The target was the anaerobic ribonucleoside-triphosphate reductase activating protein of Suicoccus acidiformans.

Target sequence: MIQAINEGVYTDISKEDIRAIREERLNKIIEQSTLSYRWNSIPYMETKVADYKTDNFVDGPGVRNVLYVTYCPFACEECYNESIQDYRNGFDYTDELQALIIADLGKAYIQGLSLLGGEPTLNAKTLLPLVEEVRQVYGETKDIWMWTGYLYETLNALPDTDERKQLLQAVDVVVDGQYIKEYRDEANPPVFRGSSNQRIIDVKQSVATNQVVELTEYYKP

Starting minibinder: EDELEDEFIKFLLDILRKGTHKHVPDKKLEKLARKLFKELMGEDDENIDWDELVDEFRKIFPGFTRAQARQVLKSLRPAFKEMYEEKKQ

Predicted complex (target, then binder):
């Protein structure tokens, strides 16, 4: 099922047919989902998804598709996504949703995938297979950006067997650090960051040099 | 030509509308989409005034830097080429 969808949908179907199929698939996924009351007490339940949006140009460079996961342990004051902080909100992450995400990335104008929402690293068991399939299907032609409230150094200090570290090392760019409202100037908001304390980090270069390498081109006006 | 323009305007509106966190009136988005279509109907990348398109984009989305706006607008050009190629057949 997933394989047939990936092999056929994004290469041979007209643009309008793909959009109609995508919207119907997403609506069906949402209708079939149920809320989970306790994220940590459901060992075989899929990660809950707060939203999946295509053709986004505000959560990372270019035009991107964005997966927003639920559950955020950070109680950030004035966070736009307060409803996301409750892990009971959202719908199931399913094989059908993953197949849709992979197919949607095949559009020529989509630069890549953004992982946001609550805390993506706490959803690593779900997100790692997605990242792996993106690499298997598209190689490095589609980038992957991730936002996390943890610091790069904190995640990178975890054991190599920890899936949170594995997810960090599998993306291309991480924006790290907790949102802090006092570090956000609404008149001049920081590029691709909620607040200016956050860093835009080149993961591959940071791993290769064993130090944090920031993408300073995104800090220029 | 009018039919191609209408299809491309709808495509651009869908993308622009989906990519915002705030509601932006359709009329403002339509104006940008029509200007973008006009510029992209030009011949080569050399003839596209990216600075002017960035200026128009930022009038609607003032929180974007010039670099961010340029990157979004340039991402849309492959979509235009794909759509134009389909109509030639």
């Amino acid at each position: 099922m997933i394989q047939a969808i990936n092999e056929g949908v994004y290469t041979d179907i007209s643009k309008e047919d793909i959009r109609a199929i995508r919207e119907e698939r997403l609506n069906k996924i949402i209708e079939q989902s149920t809320l989970s009351y306790r994220w940590n007490s459901i060992p075989y339940m899929e990660t809950k998804v707060a939203d999946y949006k295509t053709d986004n140009f505000v959560d990372g460079p270019g035009v991107r598709n964005v997966l927003y996961v639920t559950y955020c342990p950070f109680a950030c004051e004035e966070c736009y996504n307060e409803s996301i902080q409750d892990y009971r909100n959202g719908f199931d992450y399913t094989d059908e949703l993953q197949a849709l995400i992979i197919a949607d990335l095949g559009k020529a104008y989509i630069q890549g995938l953004s992982l946001l929402g609550g805390e993506p690293t706490l959803n690593a068991k779900t997100l790692l297979p997605l990242v792996e399939e993106v690499r298997q299907v598209y190689g490095e032609t589609k980038d992957i950006w991730m936002w996390t409230g943890y610091l790069y150094e904190t995640l990178n200090a975890l054991p190599d067997t920890d899936e949170r570290k594995q997810l960090l090392q599998a993306v291309d760019v991480v924006v790290d650090g907790q949102y802090i409202k006092e570090y956000r100037d609404e008149a001049n908001p920081p590029v691709f960051r909620g607040s200016s304390n956050q860093r835009i980090i080149d993961v591959k270069q940071s791993v290769a040099t064993n130090q944090v390498v920031e993408l300073t081109e995104y800090y220029k006006p | 030509e009018d039919e191609l323009e209408d299809e491309f305007i709808k495509f651009l509106l869908d993308i622009l509308r989906k990519g915002t966190h705030k509601h932006v009136p359709d009329k403002k988005l339509e104006k940008l989409a029509r200007k973008l279509f006009k510029e992209l109907m030009g011949e080569d990348d050399e003839n596209i005034d990216w600075d002017e398109l960035v200026d128009e984009f930022r009038k609607i989305f003032p929180g974007f830097t010039r670099a961010q706006a340029r990157q979004v607008l340039k991402s849309l050009r492959p979509a235009f080429k794909e759509m134009y190629e389909e109509k030639k057949q």

All structures and binding effects here were model predictions, and experiments might show otherwise.

## Trial 1: Position 25

We began with serine in place of Pro25, a binder loop residue with no lasting target contact. Introduced into the starting design, it produced no net change in predicted binding. Serine made no steady contact either, and the starting design remained the running best.

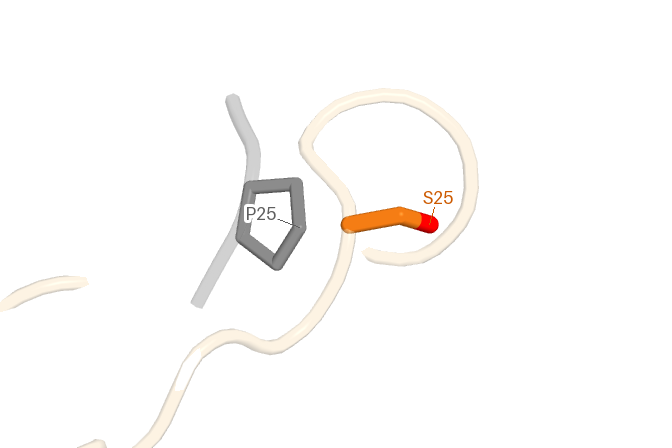
Serine in place of Pro25, with the old side chain gray and the new one orange; target residues, blue in these close-ups, are too distant to appear. Only one of the repeated predictions is pictured each time, with dashes for its possible hydrogen bonds; the description keeps to bonds found in a majority of the models.

## Trial 2: Position 15

Next came methionine in place of Ile15, which lay in the binder's first helix against the target's Asp55 and Tyr109. So here was the deal with this variant: it was predicted to bind better, and it became the running best.

The pose shifted, and methionine traded Tyr109 for the target's Phe57 and Val63 while keeping Asp55. Its longer, flexible side chain probably suited that hydrophobic patch. The binder's Pro78 also met Tyr109, and its Glu82 gained contact with the target's Lys107 and a hydrogen bond to the Ala108 backbone.

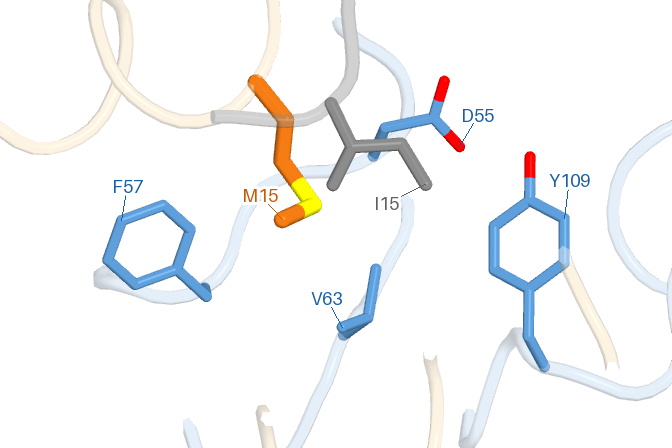
Methionine in place of Ile15, with target Asp55, Phe57, Val63 and Tyr109.

## Trial 3: Position 29

This trial put isoleucine in place of Leu29, in the second helix and without steady target contact. Grafting it onto the running best loosened its predicted grip, and it was dropped. Isoleucine made no steady contact either, but the pose moved and the binder's Glu82 lost its hydrogen bond. Branching near the backbone may have disturbed the binder's own packing.

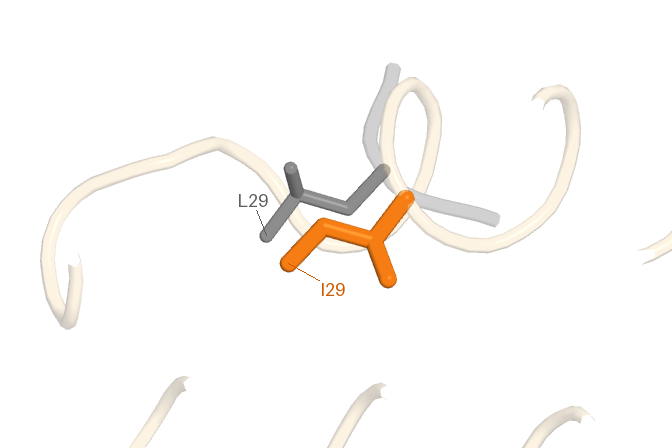
Isoleucine in place of Leu29, with the old binder laid onto the new pose and no target residue near enough to draw.

## Trial 4: Position 16

Then came isoleucine in place of Leu16, a first-helix residue resting on the target's Phe57. Introduced into the running best, it left predicted binding about level and was not kept.

Isoleucine held that contact in a shifted pose. The binder's Leu12 and Leu76 reached the same ring and its Met15 met the target's Asn56, but its Lys18 and Glu82 lost their hydrogen bonds to the target backbone. Gains and losses perhaps cancelled.

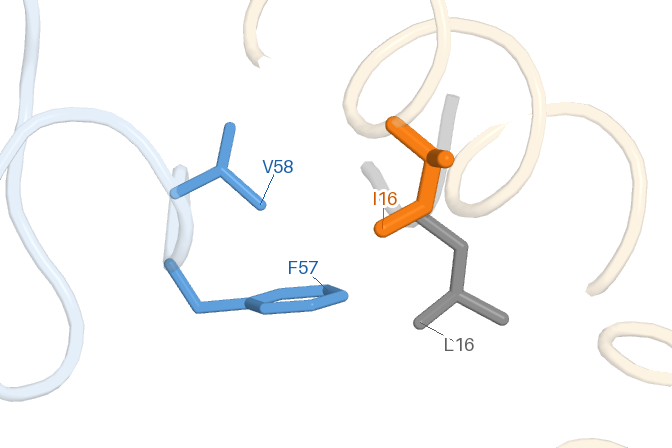
Isoleucine in place of Leu16, with target Phe57 and Val58 and the old binder laid onto the new pose.

## Trial 5: Positions 11 and 16

Two first-helix mutations came together: leucine in place of Phe11, which touched the target's Asp55 and Tyr109, and aspartate in place of Leu16, which touched its Phe57. This variant was predicted to bind far worse and was discarded.

It could not be placed reliably on the target. Burying a charge against Phe57 would plausibly be costly, but the binder also gave up an aromatic ring, so neither mutation could be blamed alone.

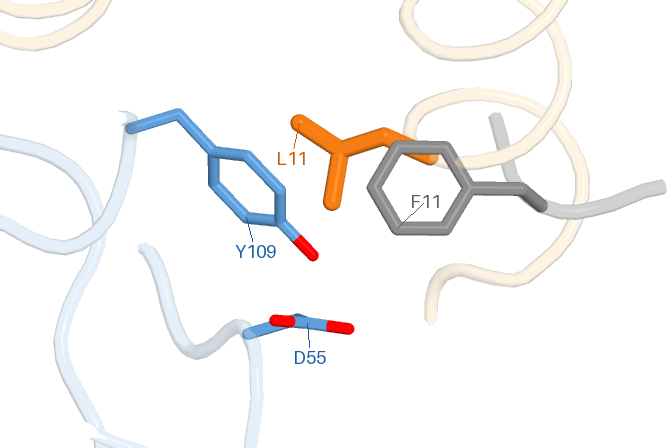
Leucine in place of Phe11, with target Asp55 and Tyr109.

## Trial 6: Position 68

In the fourth helix, we had leucine in place of Gln68, which leaned on the target's Phe192. Grafting it onto the running best improved its predicted grip, and it was carried forward. Leucine kept Phe192 and added the target's Val191 and Tyr218. Those largely hydrophobic neighbours probably suited a hydrocarbon side chain better than a polar amide.

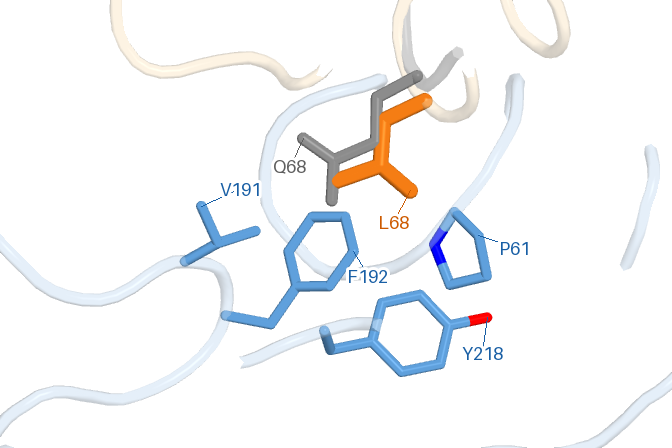
Leucine in place of Gln68, with target Pro61, Val191, Phe192 and Tyr218.

## Trial 7: Position 15

Now came leucine in place of Met15, which spanned the target's Asp55, Phe57 and Val63. Introduced into the running best, it produced no net change in predicted binding, so methionine stayed. Leucine let go of Asp55, and the binder's Glu82 slipped off the target's Tyr109. But Phe57 and Val63 stayed covered, suggesting that those hydrophobic contacts mattered more.

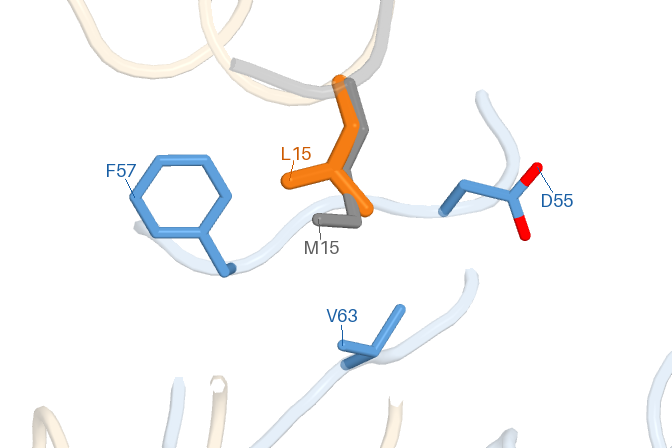
Leucine in place of Met15, with target Asp55, Phe57 and Val63.

## Trial 8: Position 57

This trial put histidine in place of the binder's Phe57, a third-helix residue that met the target's identically numbered Phe57. So here was the deal: predicted binding was far worse, and the mutation was dropped. No dependable binding arrangement emerged. The smaller, more polar ring probably fitted badly in the hydrophobic cluster around the target's phenylalanine.

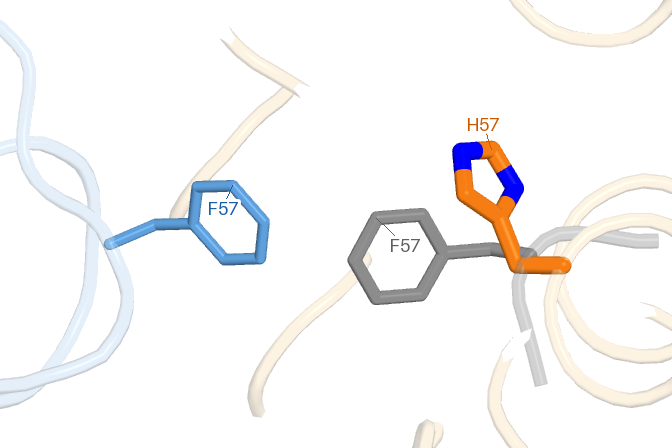
Histidine in place of binder Phe57, with target Phe57 and the variant laid onto the earlier design's pose.

## Trial 9: Position 78

Next was leucine in place of Pro78, in the fourth helix against the target's Tyr109. Grafting it on tightened the predicted grip, giving a new running best.

Leucine kept that contact, although the binder's Glu82 lost its hold on the target's Lys107, Ala108 and Tyr109. The contacts alone did not explain the gain. Proline lacks the backbone amide hydrogen that a helix uses, so replacing it may have steadied this one.

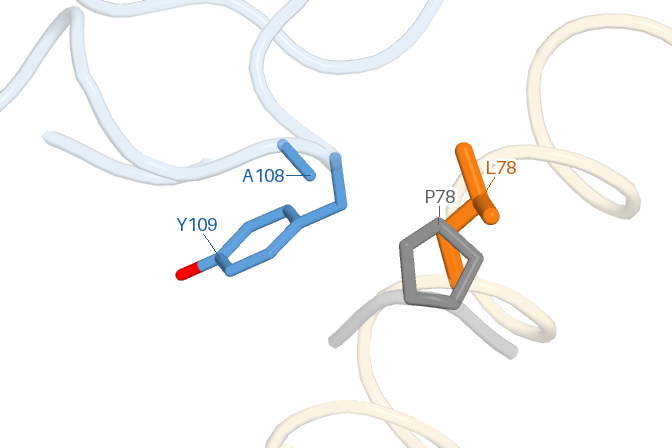
Leucine in place of Pro78, with target Ala108 and Tyr109.

## Trial 10: Positions 11 and 15

Here we had tyrosine in place of Phe11, which touched the target's Asp55 and Tyr109, and serine in place of Met15, which touched its Asp55, Phe57 and Val63. Introduced into the running best, the pair produced a loss in predicted binding and was set aside.

Tyrosine kept only Asp55. Serine hydrogen-bonded to the Asp55 backbone and still touched Phe57, but lost Val63. The binder's Phe57, Phe61 and Phe64 all left the target's Phe57, while its Leu12 moved in. New contacts from binder Phe61 to target Val58 and binder Pro62 to target Pro189 apparently could not repay the disrupted aromatic cluster, though which mutation disrupted it was unclear.

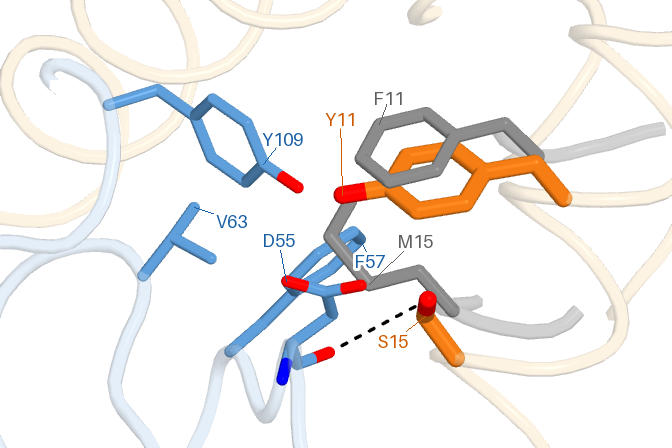
Tyrosine in place of Phe11 and serine in place of Met15, with target Asp55, Phe57, Val63 and Tyr109.

## Trial 11: Position 18

Then came asparagine in place of Lys18, a first-helix residue hydrogen-bonded to the backbone of the target's Thr54. This variant was predicted to bind about the same, and lysine stayed. The shorter asparagine made no steady contact, so that bond probably contributed little.

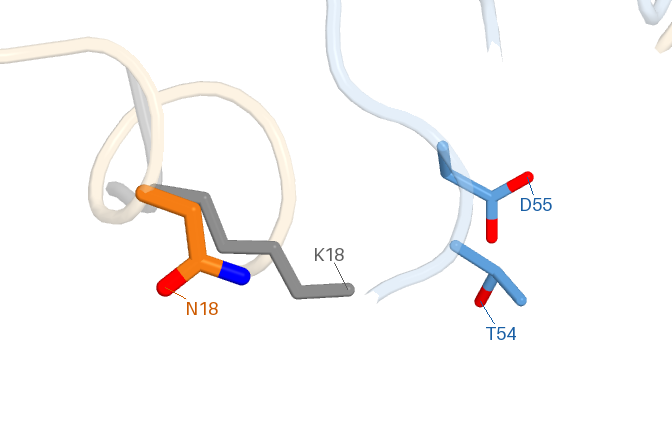
Asparagine in place of Lys18, with target Thr54 and Asp55.

## Trial 12: Position 82

This trial put lysine in place of Glu82, in the fourth helix, which by then only grazed the target's Lys107, Ala108 and Tyr109. Grafting it onto the running best loosened its predicted grip, and it was dropped. Lysine found no lasting partner. Charges act at a distance, so the swap may have turned attraction to Lys107 into repulsion.

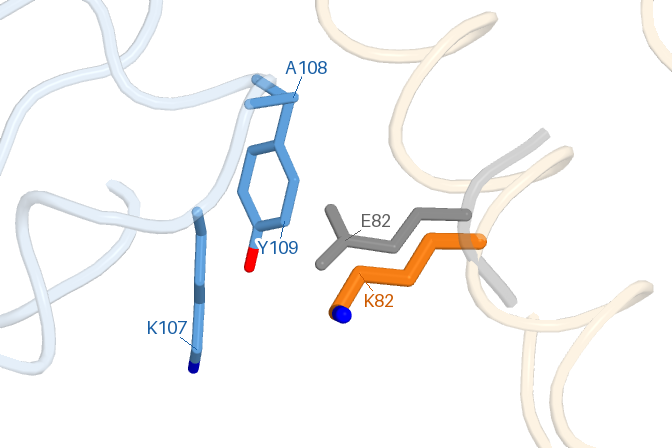
Lysine in place of Glu82, with target Lys107, Ala108 and Tyr109.

## Trial 13: Positions 34 and 65

We then had phenylalanine in place of Arg34, in the second helix without steady target contact, and serine in place of Thr65, a loop residue brushing the target's Pro221. Together they produced a gain in predicted binding and joined the running best.

Phe34 made no steady contact, while Ser65 settled against Pro221. The binder's Phe64 gained the target's Val191 and Phe192, and its Leu68 gained Pro61, although its Met15 lost Val63. The smaller serine may have let the loop sit closer, but neither mutation was tested alone.

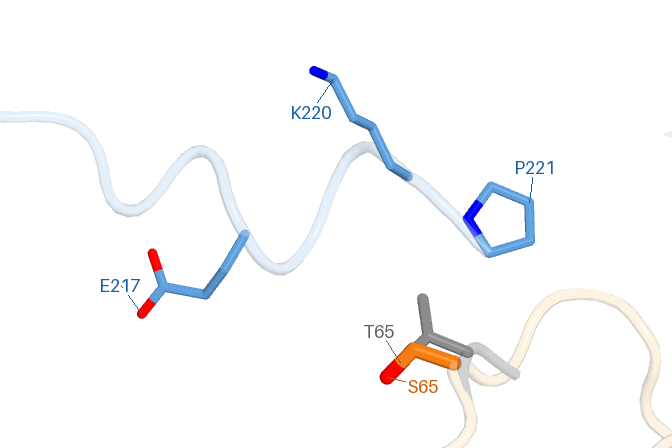
Serine in place of Thr65, with target Glu217, Lys220 and Pro221.

## Trial 14: Position 18

Next came arginine in place of Lys18, still bonded to the target's Thr54 backbone. So here was the deal: predicted binding stayed about the same, and the mutation was not kept. Arginine hydrogen-bonded to the backbones of both Thr54 and Asp55. Like the asparagine result, this suggested that such bonds counted for little here, perhaps because water competes for them.

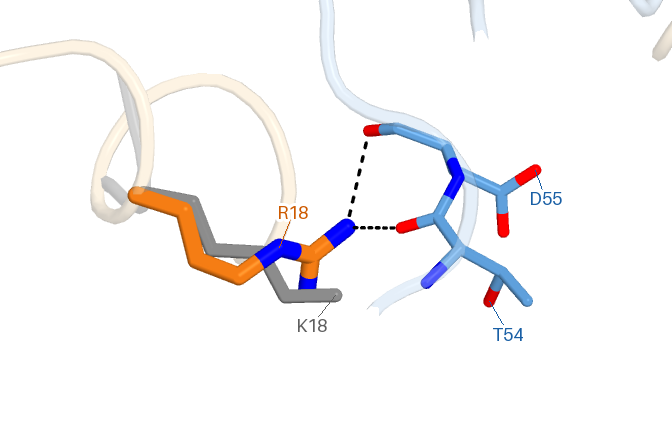
Arginine in place of Lys18, with target Thr54 and Asp55.

## Trial 15: Positions 19 and 82

This trial paired arginine in place of Gly19, which skimmed the target's Phe57 and Val58 from the first helix, with aspartate in place of Glu82, which again touched the target's Lys107 and hydrogen-bonded to its Ala108 backbone. Grafting both onto the running best loosened its predicted grip, and they were dropped.

Arginine rested on Val58, while aspartate lost the hydrogen bond and only grazed Lys107 and Tyr109. Aspartate may have been too short, or arginine too bulky; the trial could not separate them.

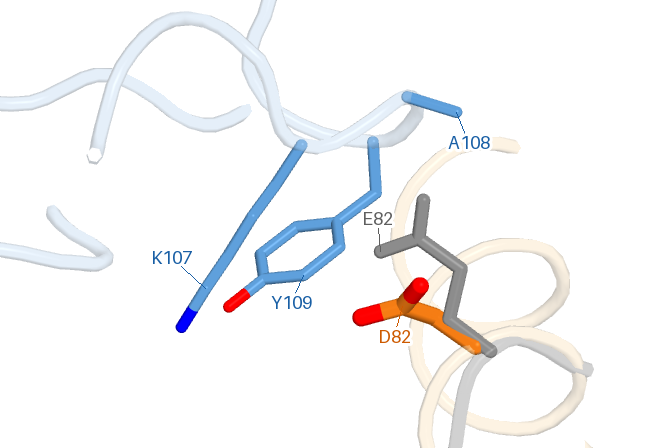
Aspartate in place of Glu82, with target Lys107, Ala108 and Tyr109.

## What the predictions favored

The overall best was the design from trial 13, carrying Met15, Phe34, Ser65, Leu68 and Leu78. It had a confidently modelled interface and was predicted to bind far better than the start.

Final sequence: EDELEDEFIKFLLDMLRKGTHKHVPDKKLEKLAFKLFKELMGEDDENIDWDELVDEFRKIFPGFSRALARQVLKSLRLAFKEMYEEKKQ

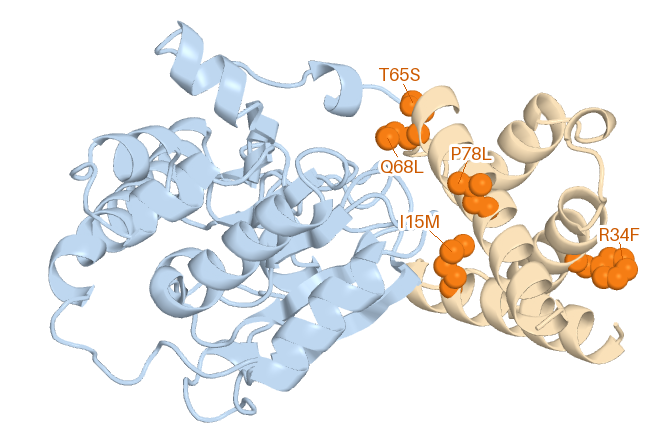
The final complex, with the target pale blue, the binder pale orange and side chains that differ from the start as orange spheres.

The predictions favored surrounding the target's Phe57 with hydrophobic side chains: the binder's Phe57, Phe61, Phe64 and Val72, with methionine or leucine at 15 and leucine or isoleucine at 16. They favored leucine at binder position 68, against the target's Pro61, Phe192 and Tyr218, and leucine over proline at 78, joining the binder's Phe11 and Ala79 on the target's Tyr109.

Among polar residues, glutamate was preferred at binder position 82, near the target's Lys107, while position 18 tolerated lysine, arginine or asparagine. The binder's Gln71 and Ser75 supplied hydrogen bonds but were never varied, and Ser65 was supported only together with Phe34.

The predictions argued against a positive charge at binder position 82, isoleucine at 29 and, above all, added polarity facing the target's Phe57, shown most directly by histidine at binder position 57.